Tuning a nanobody against a bacterial helix-turn-helix protein

A phenylalanine on one of the target's helices marks the site, which it shares with several acidic residues and the chain's N-terminal loop. The target is a bacterial HTH cro/C1-type domain-containing protein, and the binder is a nanobody. Every structure and binding effect described here comes from a predictive model, with no laboratory test behind it.

Target: MKSLPNIHPGEVLLEEFIVPLGISQNALARATGVPPRRINEIVLGKRSVTADTAVRLAAALGTSERFWLGLQADYDLEEAHRALGPAVDRIARIAA

Starting nanobody: QVQLVESGGGLVQAGGTLKLSCAASGSDPRFLLMAWYRQAPGKQRELVASITFKRRIEYADSVKGRFTISKDNAENTLYLRMNSLKPEDTAVYYCKAYAIVAGDLYDYWGQGTQVTVSS

Structure prediction before any mutation:
Amino acid sequence: MKSLPNIHPGEVLLEEFIVPLGISQNALARATGVPPRRINEIVLGKRSVTADTAVRLAAALGTSERFWLGLQADYDLEEAHRALGPAVDRIARIAA
Amino acid sequence: QVQLVESGGGLVQAGGTLKLSCAASGSDPRFLLMAWYRQAPGKQRELVASITFKRRIEYADSVKGRFTISKDNAENTLYLRMNSLKPEDTAVYYCKAYAIVAGDLYDYWGQGTQVTVSS
């Protein structure tokens, strides 16, 4: 059964914000007050966007805070589904 | 305020070809993902093909080699070219988009277009 591609928030950060704005990752790190390594690892898909980072990115980039958390949640849920595979279908609903 | 409108459905004989279009209109959306789904009577809606903003394309096994998804960014239109159609392809075909609009994230669905493949 085919599922949708999984899009990490870092791809969106890079391709829809950093590149079009013409800024560096270091400039974004300075604007958000985070270490440059945090921005780089998010862009590379190696680090999740936390609530702290979501608030900072929203302020700097003009998104809602839930935009970044929503991207991360969608990514995490799809990764969890892929890891569980058919096992999720065997979980019985708890009867009241 | 994005609207997705599918067109190009119809009745075709088995072995035939159809090209579906999904025109996007409204607020200036930035599409992260667009996809075609289909739903046959009495069955669950299923993913047929998808394309991401980085142009990664995926197909359901049942249509691979027969269907081609593409996107025209200038026209903001998603296409599905369907070759070698079979009666089993009979379904309502839906366009889906996952898009950034005004700094927020939205899912959009079209209303669907009927494809009927006669034997």
């Amino acid at each position: 059964m085919k599922s949708l591609p999984n899009i990490h928030p870092g791809e969106v950060l890079l391709e829809e914000f950093i590149v079009p704005l013409g800024i560096s990752q270091n400039a974004l790190a300075r604007a958000t007050g985070v270490p440059p390594r945090r921005i780089n690892e998010i862009v590379l898909g190696k680090r999740s966007v936390t609530a702290d980072t979501a608030v900072r990115l929203a302020a700097a980039l003009g998104t809602s805070e839930r935009f970044w958390l929503g991207l991360q949640a969608d990514y995490d849920l799809e990764e969890a589904h892929r890891a569980l595979g058919p096992a999720v279908d065997r979980i019985a609903r708890i009867a009241a | 305020q994005v609207q997705l409108v599918e067109s190009g459905g119809g009745l075709v004989q088995a072995g035939g070809t159809l090209k579906l279009s999904c025109a996007a209109s409204g607020s200036d959306p930035r599409f992260l993902l667009m996809a075609w789904y289909r739903q046959a009577p009495g069955k669950q809606r299923e993913l047929v093909a998808s394309i991401t903003f980085k142009r990664r394309i995926e197909y359901a096994d049942s249509v691979k080699g027969r269907f081609t998804i593409s996107k025209d960014n200038a026209e903001n239109t998603l296409y599905l070219r369907m070759n070698s159609l079979k009666p089993e392809d009979t379904a309502v075909y839906y366009c889906k988009a996952y898009a950034i609009v005004a700094g927020d994230l939205y899912d959009y669905w079209g209303q669907g277009t009927q494809v009927t493949v006669s034997s």

Residues are numbered sequentially along each chain, without an antibody numbering scheme. All mutations are in the binder, and each design is compared with the working design, the best so far.

Q: In the binder's CDR3, Y98 rests against target L71 and hydrogen-bonds to target D74. Is Y98K a predicted gain, a loss or neutral for binding?

A: Neutral. Lysine forms a salt bridge with D74 but gives up L71, perhaps an even trade. The working design keeps Y98.

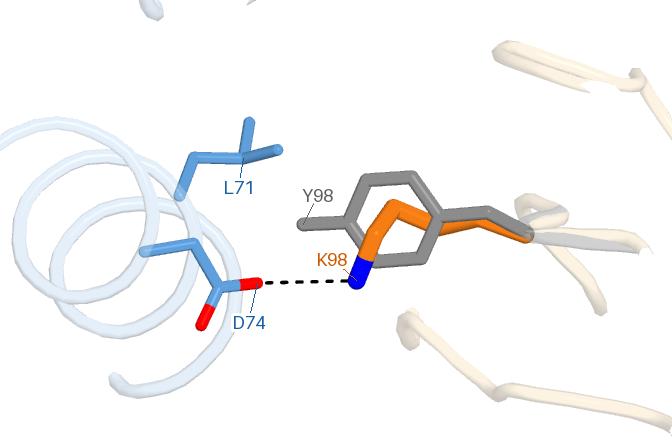
Y98K beside target L71 and D74, with the old side chain gray, the new one orange and target residues blue. Here and below, any dashes link polar atoms that lie close in one sampled model; the description keeps to bonds found in a majority of the models.

Q: D104, also in CDR3, hydrogen-bonds to target S64. In the model, does D104P tighten or loosen the complex?

A: It loosens it greatly, leaving no reliable placement for the binder. Proline cannot make that side-chain bond and may distort the loop. It is dropped.

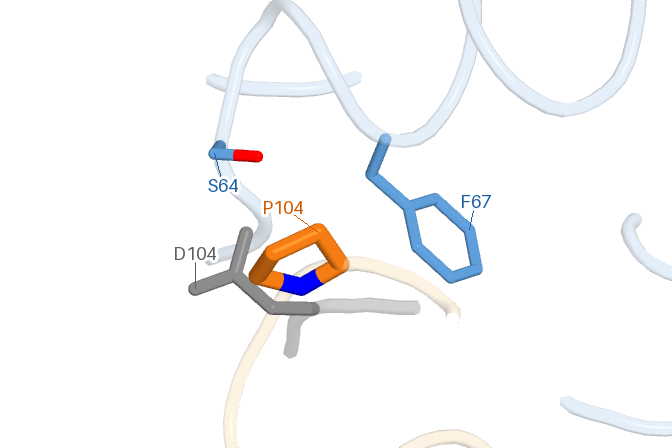
D104P laid onto the earlier pose, near target S64 and F67.

Q: In CDR2, T52 touches target P5 and Y59 grazes target K2, while D104 bonds to target S64. Should I expect T52F, Y59W and D104H to boost binding?

A: No, expect a steep decline. The model cannot settle on a pose. Added bulk or the loss of D104 could be responsible, and none is kept.

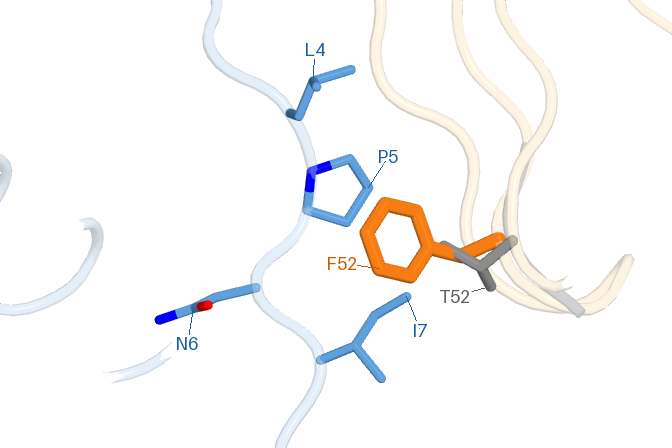
T52F laid onto the earlier pose, near target L4, P5, N6 and I7.

Q: CDR2's S50 brushes target L4 and P5. Do S50P, T52A and D104Q, which also replace the partners of target P5 and S64, undermine the working design?

A: Yes, predicted binding falls, and the pose is uncertain. Every replacement of D104 has accompanied a loss, though proline may also disturb CDR2 here. These are discarded.

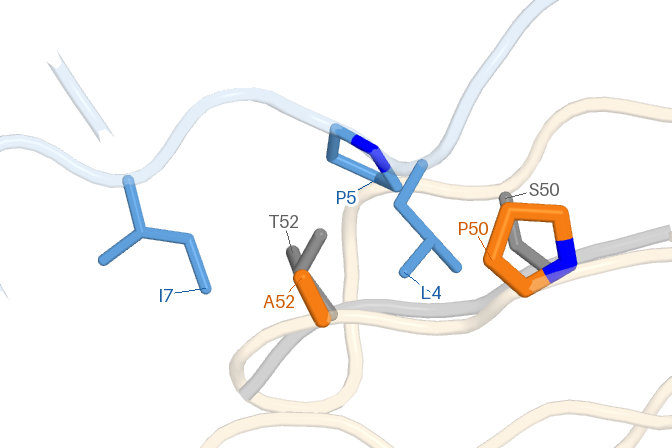
S50P and T52A near target L4, P5 and I7.

Q: S50 only skims target L4 and P5. Is this binder improved by S50Y?

A: It appears so in the model. Tyrosine lies against target M1, L4 and P5, probably covering nonpolar surface that serine cannot reach. Binder L47 and E58 trade target K2 for M1, costing a salt bridge, and T52 leaves P5. S50Y joins the working design.

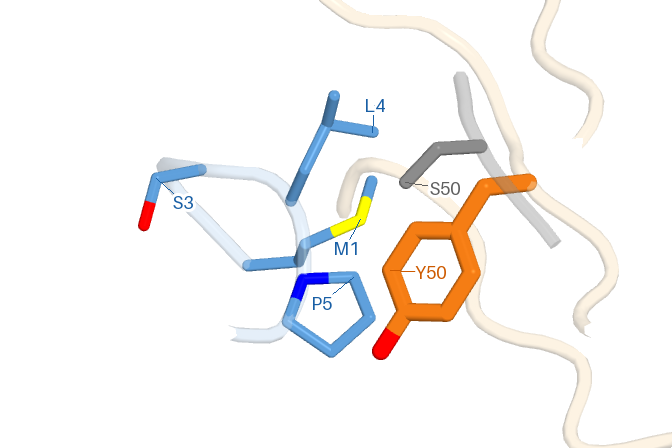
S50Y with target M1, S3, L4 and P5.

Q: In CDR1, R30 holds target E16 by a salt bridge and a bond to its backbone, and L32 touches target V12. Y98 bonds to target D74. Are R30A, L32M and Y98D a predicted gain, a loss or neutral?

A: A large loss, with no dependable pose. Removing a positive charge and adding a negative one probably suits this acidic surface poorly, though no mutation is isolated. None is kept.

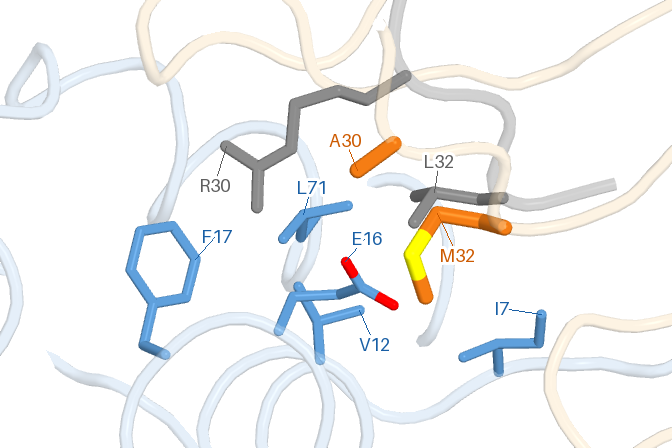
L32M and R30A near target I7, V12, E16, F17 and L71.

Q: CDR1's L33 nestles against target L4 and P5. Does L33F tighten or loosen the modelled complex?

A: It loosens it greatly. Phenylalanine keeps L4 but loses P5, which binder T52 now touches. The rigid ring seems to fit poorly, so leucine stays.

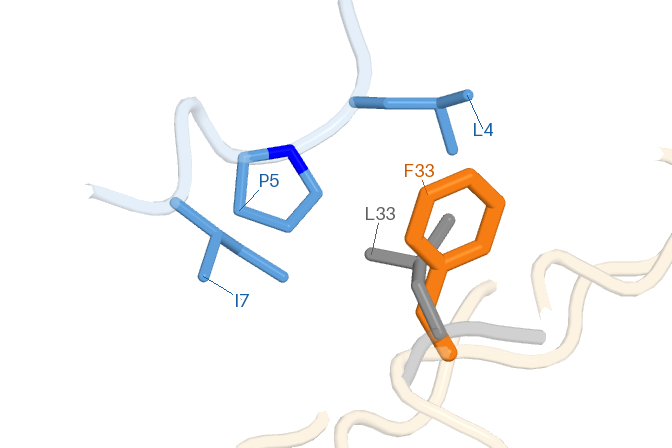
L33F beside target L4, P5 and I7.

Q: CDR2's K54 forms a salt bridge with target E11 and touches E15. In CDR3, Y98 bonds to target D74, while D107 has no steady partner. Should I expect K54R, Y98K and D107Y to boost binding?

A: Yes, a boost is predicted. R54 forms salt bridges with both E11 and E15, K98 pairs with D74, and Y107 leans on D74 and hydrogen-bonds to it. Better charge matching is a plausible reason. Y98K was neutral alone earlier, and the credit cannot be divided. All three enter the working design.

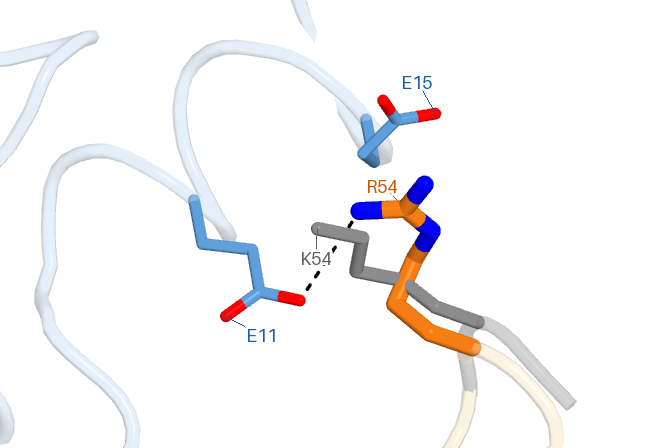
K54R with target E11 and E15.

Q: L32 touches target V12, CDR2's F53 spans target I7, E11, V12, E15 and E16, and CDR3's G103 bonds backbone to backbone with target S64. Do L32T, F53V and G103T undermine the working design?

A: Yes, severely, in the prediction. V53 loses I7 and V12, T32 only grazes them, and T103 loses the backbone bond. Binder R30, I100 and D104 also lose contacts. Smaller side chains at 32 and 53 probably underfill the nonpolar patch. The set is dropped.

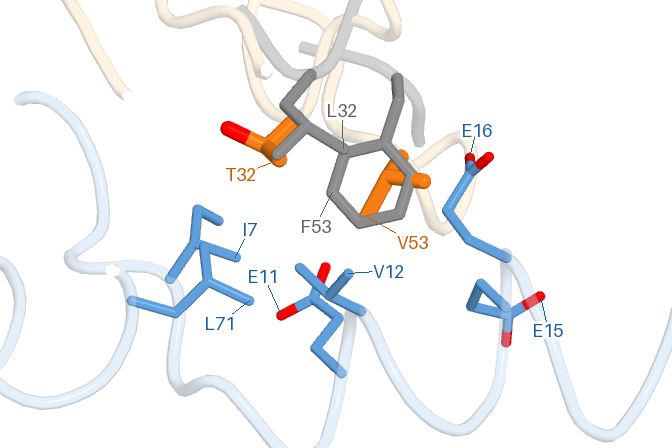
F53V and L32T near target I7, E11, V12, E15 and E16.

Q: K98 and Y107 hold target D74, and CDR3's I100 touches target E16 and F67. Is this binder improved by K98E, I100L and Y107M?

A: It appears not; predicted binding worsens sharply and no clear pose emerges. Glutamate may repel D74, and methionine lacks tyrosine's hydroxyl, but the effects cannot be separated. Nothing carries forward.

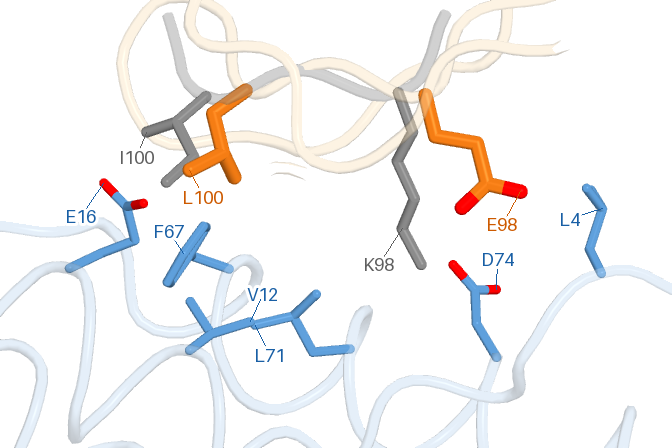
I100L and K98E near target E16, F67, L71 and D74.

Q: L32 sits against target V12. Is L32G a predicted gain, a loss or neutral?

A: A large loss. Glycine only brushes target I7, and the binder shifts. R30 loses its bond to the target's E16 backbone, and R54 its salt bridges. Leucine seems to position these neighbours, and it stays.

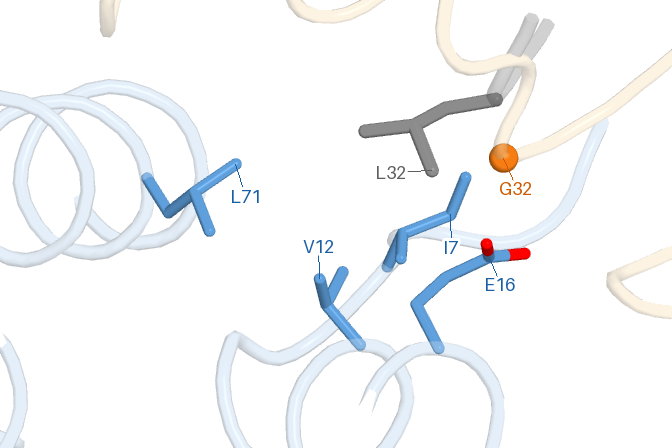
L32G near target I7, V12, E16 and L71.

Q: L32 meets target V12, L33 meets target L4 and P5, and F53 covers target I7 and the nearby helix. Do L32R, L33F and F53Y tighten or loosen the modelled complex?

A: They loosen it greatly, and the pose cannot be trusted. L33F is costly even alone, and polar groups facing V12 may add to the damage. All are discarded.

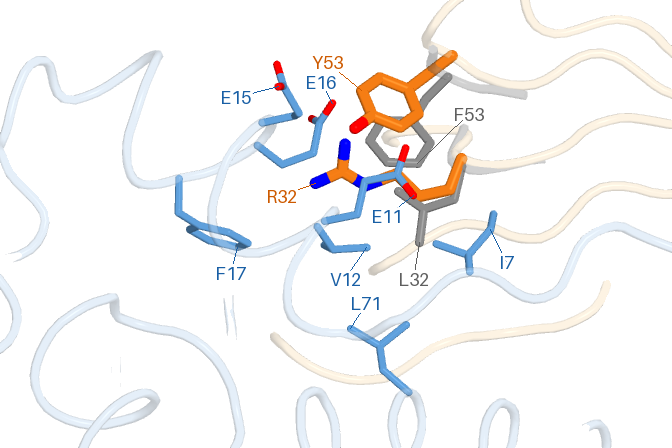
F53Y and L32R laid onto the earlier pose, near target I7, E11, V12, E15 and E16.

Q: L32 touches target V12, L33 touches target L4 and P5, and G103 bonds to target S64. Should I expect L32V, L33I and G103A to boost binding?

A: No, expect a decline. I33 keeps its partners and adds target I7, but V32 trades V12 for I7, and A103 trades the S64 bond for contact with target T63. Y107 loses its bond to target D74. Even conservative swaps seem to disturb the fit, and none is kept.

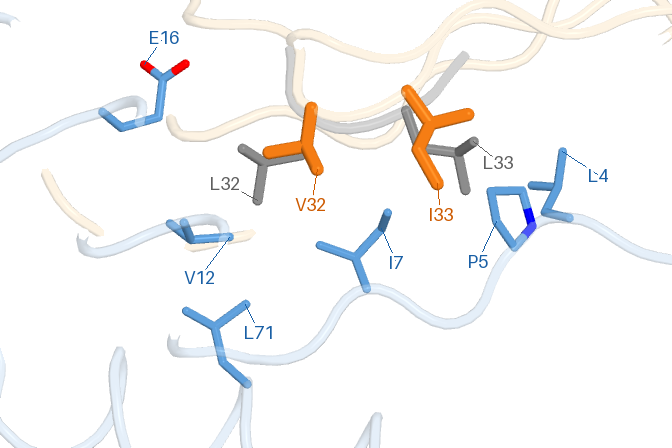
L33I and L32V near target L4, P5, I7 and V12.

Q: CDR1's A35 skims target L4. In CDR3, I100 touches target E16 and F67, and L105 lies across target F67, G70 and L71. Do A35G, I100L and L105V undermine the working design?

A: Yes, the predicted loss is large. G35 has no steady partner, L100 keeps only F67, and V105 only L71. R30 and G103 lose their bonds to the target's backbone. CDR3 probably sits less snugly, and the set is dropped.

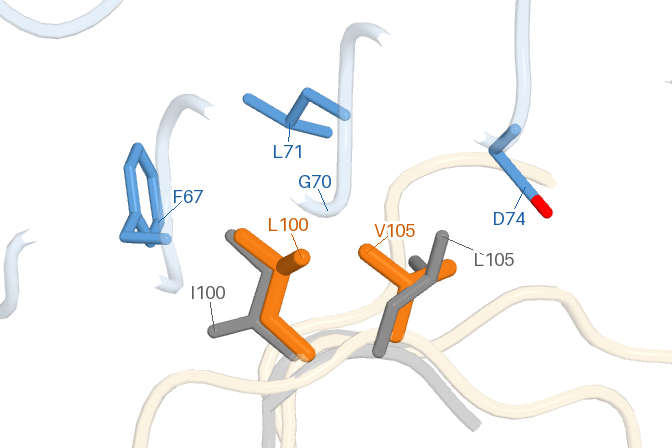
L105V and I100L near target F67, G70, L71 and D74, with the old binder laid onto the new pose.

Q: K98 and Y107 engage target D74, and L105 covers target F67, G70 and L71. Is this binder improved by K98I, L105Y and Y107M?

A: It appears not; predicted binding is much weaker, in a different pose. I98 touches L71, Y105 keeps only F67, and M107 merely rests on D74. Stripping D74 of its polar partners may contribute. None is kept.

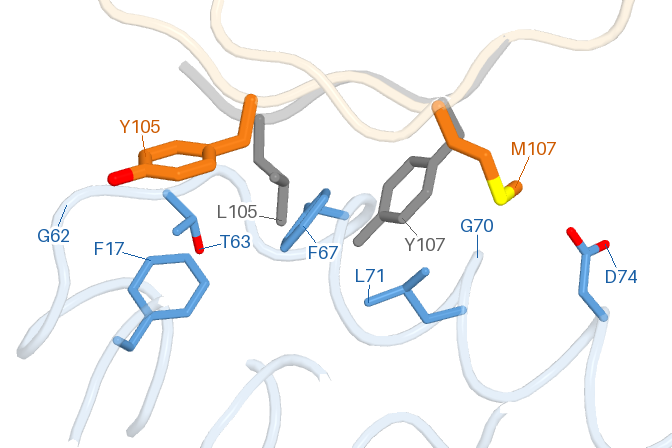
L105Y and Y107M near target F67, G70, L71 and D74, with the old binder laid onto the new pose.

Q: L33 touches target L4 and P5, R54 pairs with target E11 and E15, and G103 bonds to target S64. Are L33F, R54N and G103H a predicted gain, a loss or neutral?

A: A large loss. F33 again loses P5, and N54 replaces salt bridges with hydrogen bonds, although binder R56 picks up E11. H103 keeps a backbone bond to S64, but R30, I100 and D104 lose contacts. L33F alone might explain the result. All are dropped.

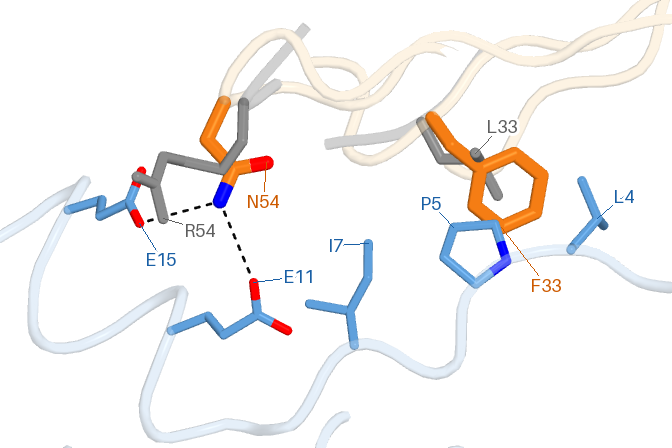
R54N and L33F near target L4, P5, I7, E11 and E15.

Q: Y50 covers target M1, L4 and P5, R54 pairs with target E11 and E15, and L105 covers target F67, G70 and L71. Do Y50S, R54K and L105A tighten or loosen the modelled complex?

A: They loosen it. S50 keeps only P5, K54 loses the E15 salt bridge, and A105 keeps only F67. A new salt bridge from binder D61 to target K2 apparently cannot offset the reduced coverage. The working design stands.

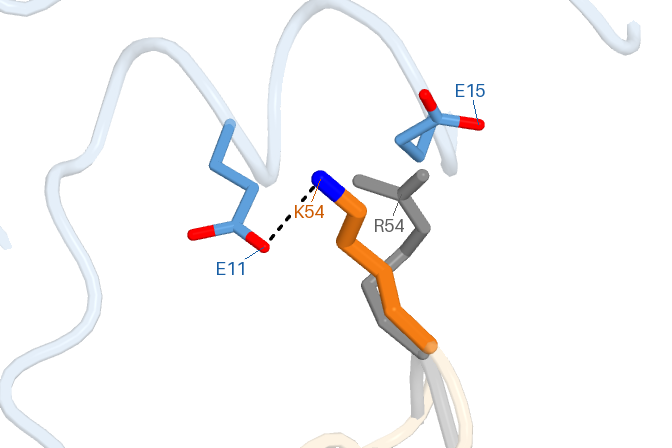
R54K with target E11 and E15.

Q: D28 and F31 in CDR1 and Y106 in CDR3 have no steady contact with the target. Should I expect D28S, F31Y and Y106G to boost binding?

A: Yes, a boost is predicted. The new residues make no steady contact either, though I100 now reaches target F17. Contacts explain little here; loop shape or the removal of a negative charge may matter. All three are kept.

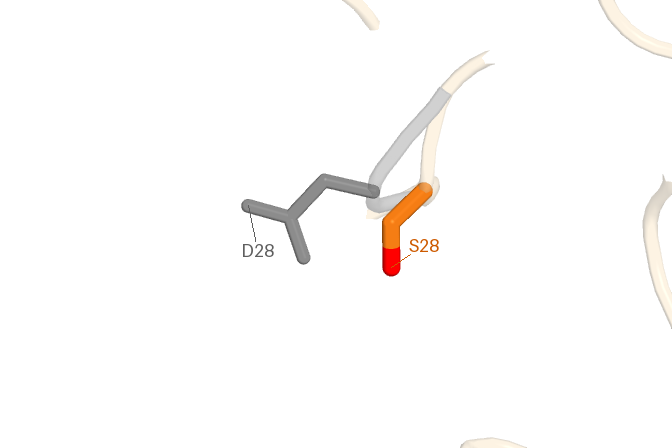
D28S, with no target residue close enough to be drawn.

That design is the best overall, predicted to bind far better than the start and with a confidently modelled interface. It carries D28S, F31Y, S50Y, K54R, Y98K, Y106G and D107Y.

Final nanobody: QVQLVESGGGLVQAGGTLKLSCAASGSSPRYLLMAWYRQAPGKQRELVAYITFRRRIEYADSVKGRFTISKDNAENTLYLRMNSLKPEDTAVYYCKAKAIVAGDLGYYWGQGTQVTVSS

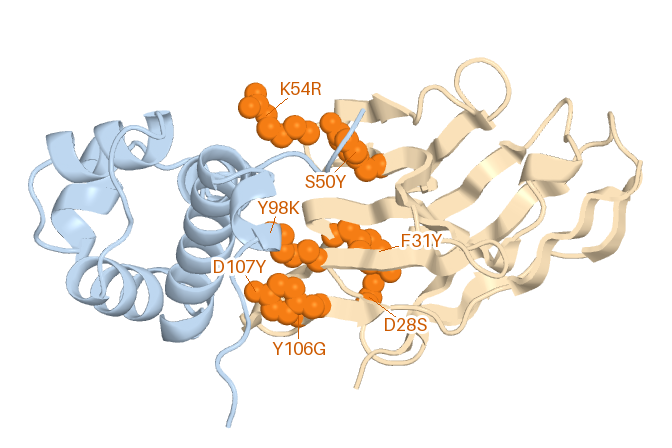
The final complex, with the target pale blue, the binder pale orange and side chains that differ from the start as orange spheres.

For this target, the predictions favor closely fitted nonpolar side chains bordered by partners for its acidic residues. Binder Y50 and L33 cover the target's N-terminal loop, L32 and F53 meet target V12, and I100 and L105 meet target F67. Around them, binder R30 pairs with target E16, R54 with E11 and E15, and K98 and Y107 with D74, while G103 and D104 hold target S64.

Single mutations give the firmest guidance: prefer tyrosine to serine at binder position 50, and avoid glycine at 32, phenylalanine at 33 and proline at 104. The combined designs argue more tentatively against an acid at 98, shrinking F53 or L105, and replacing I100 or G103.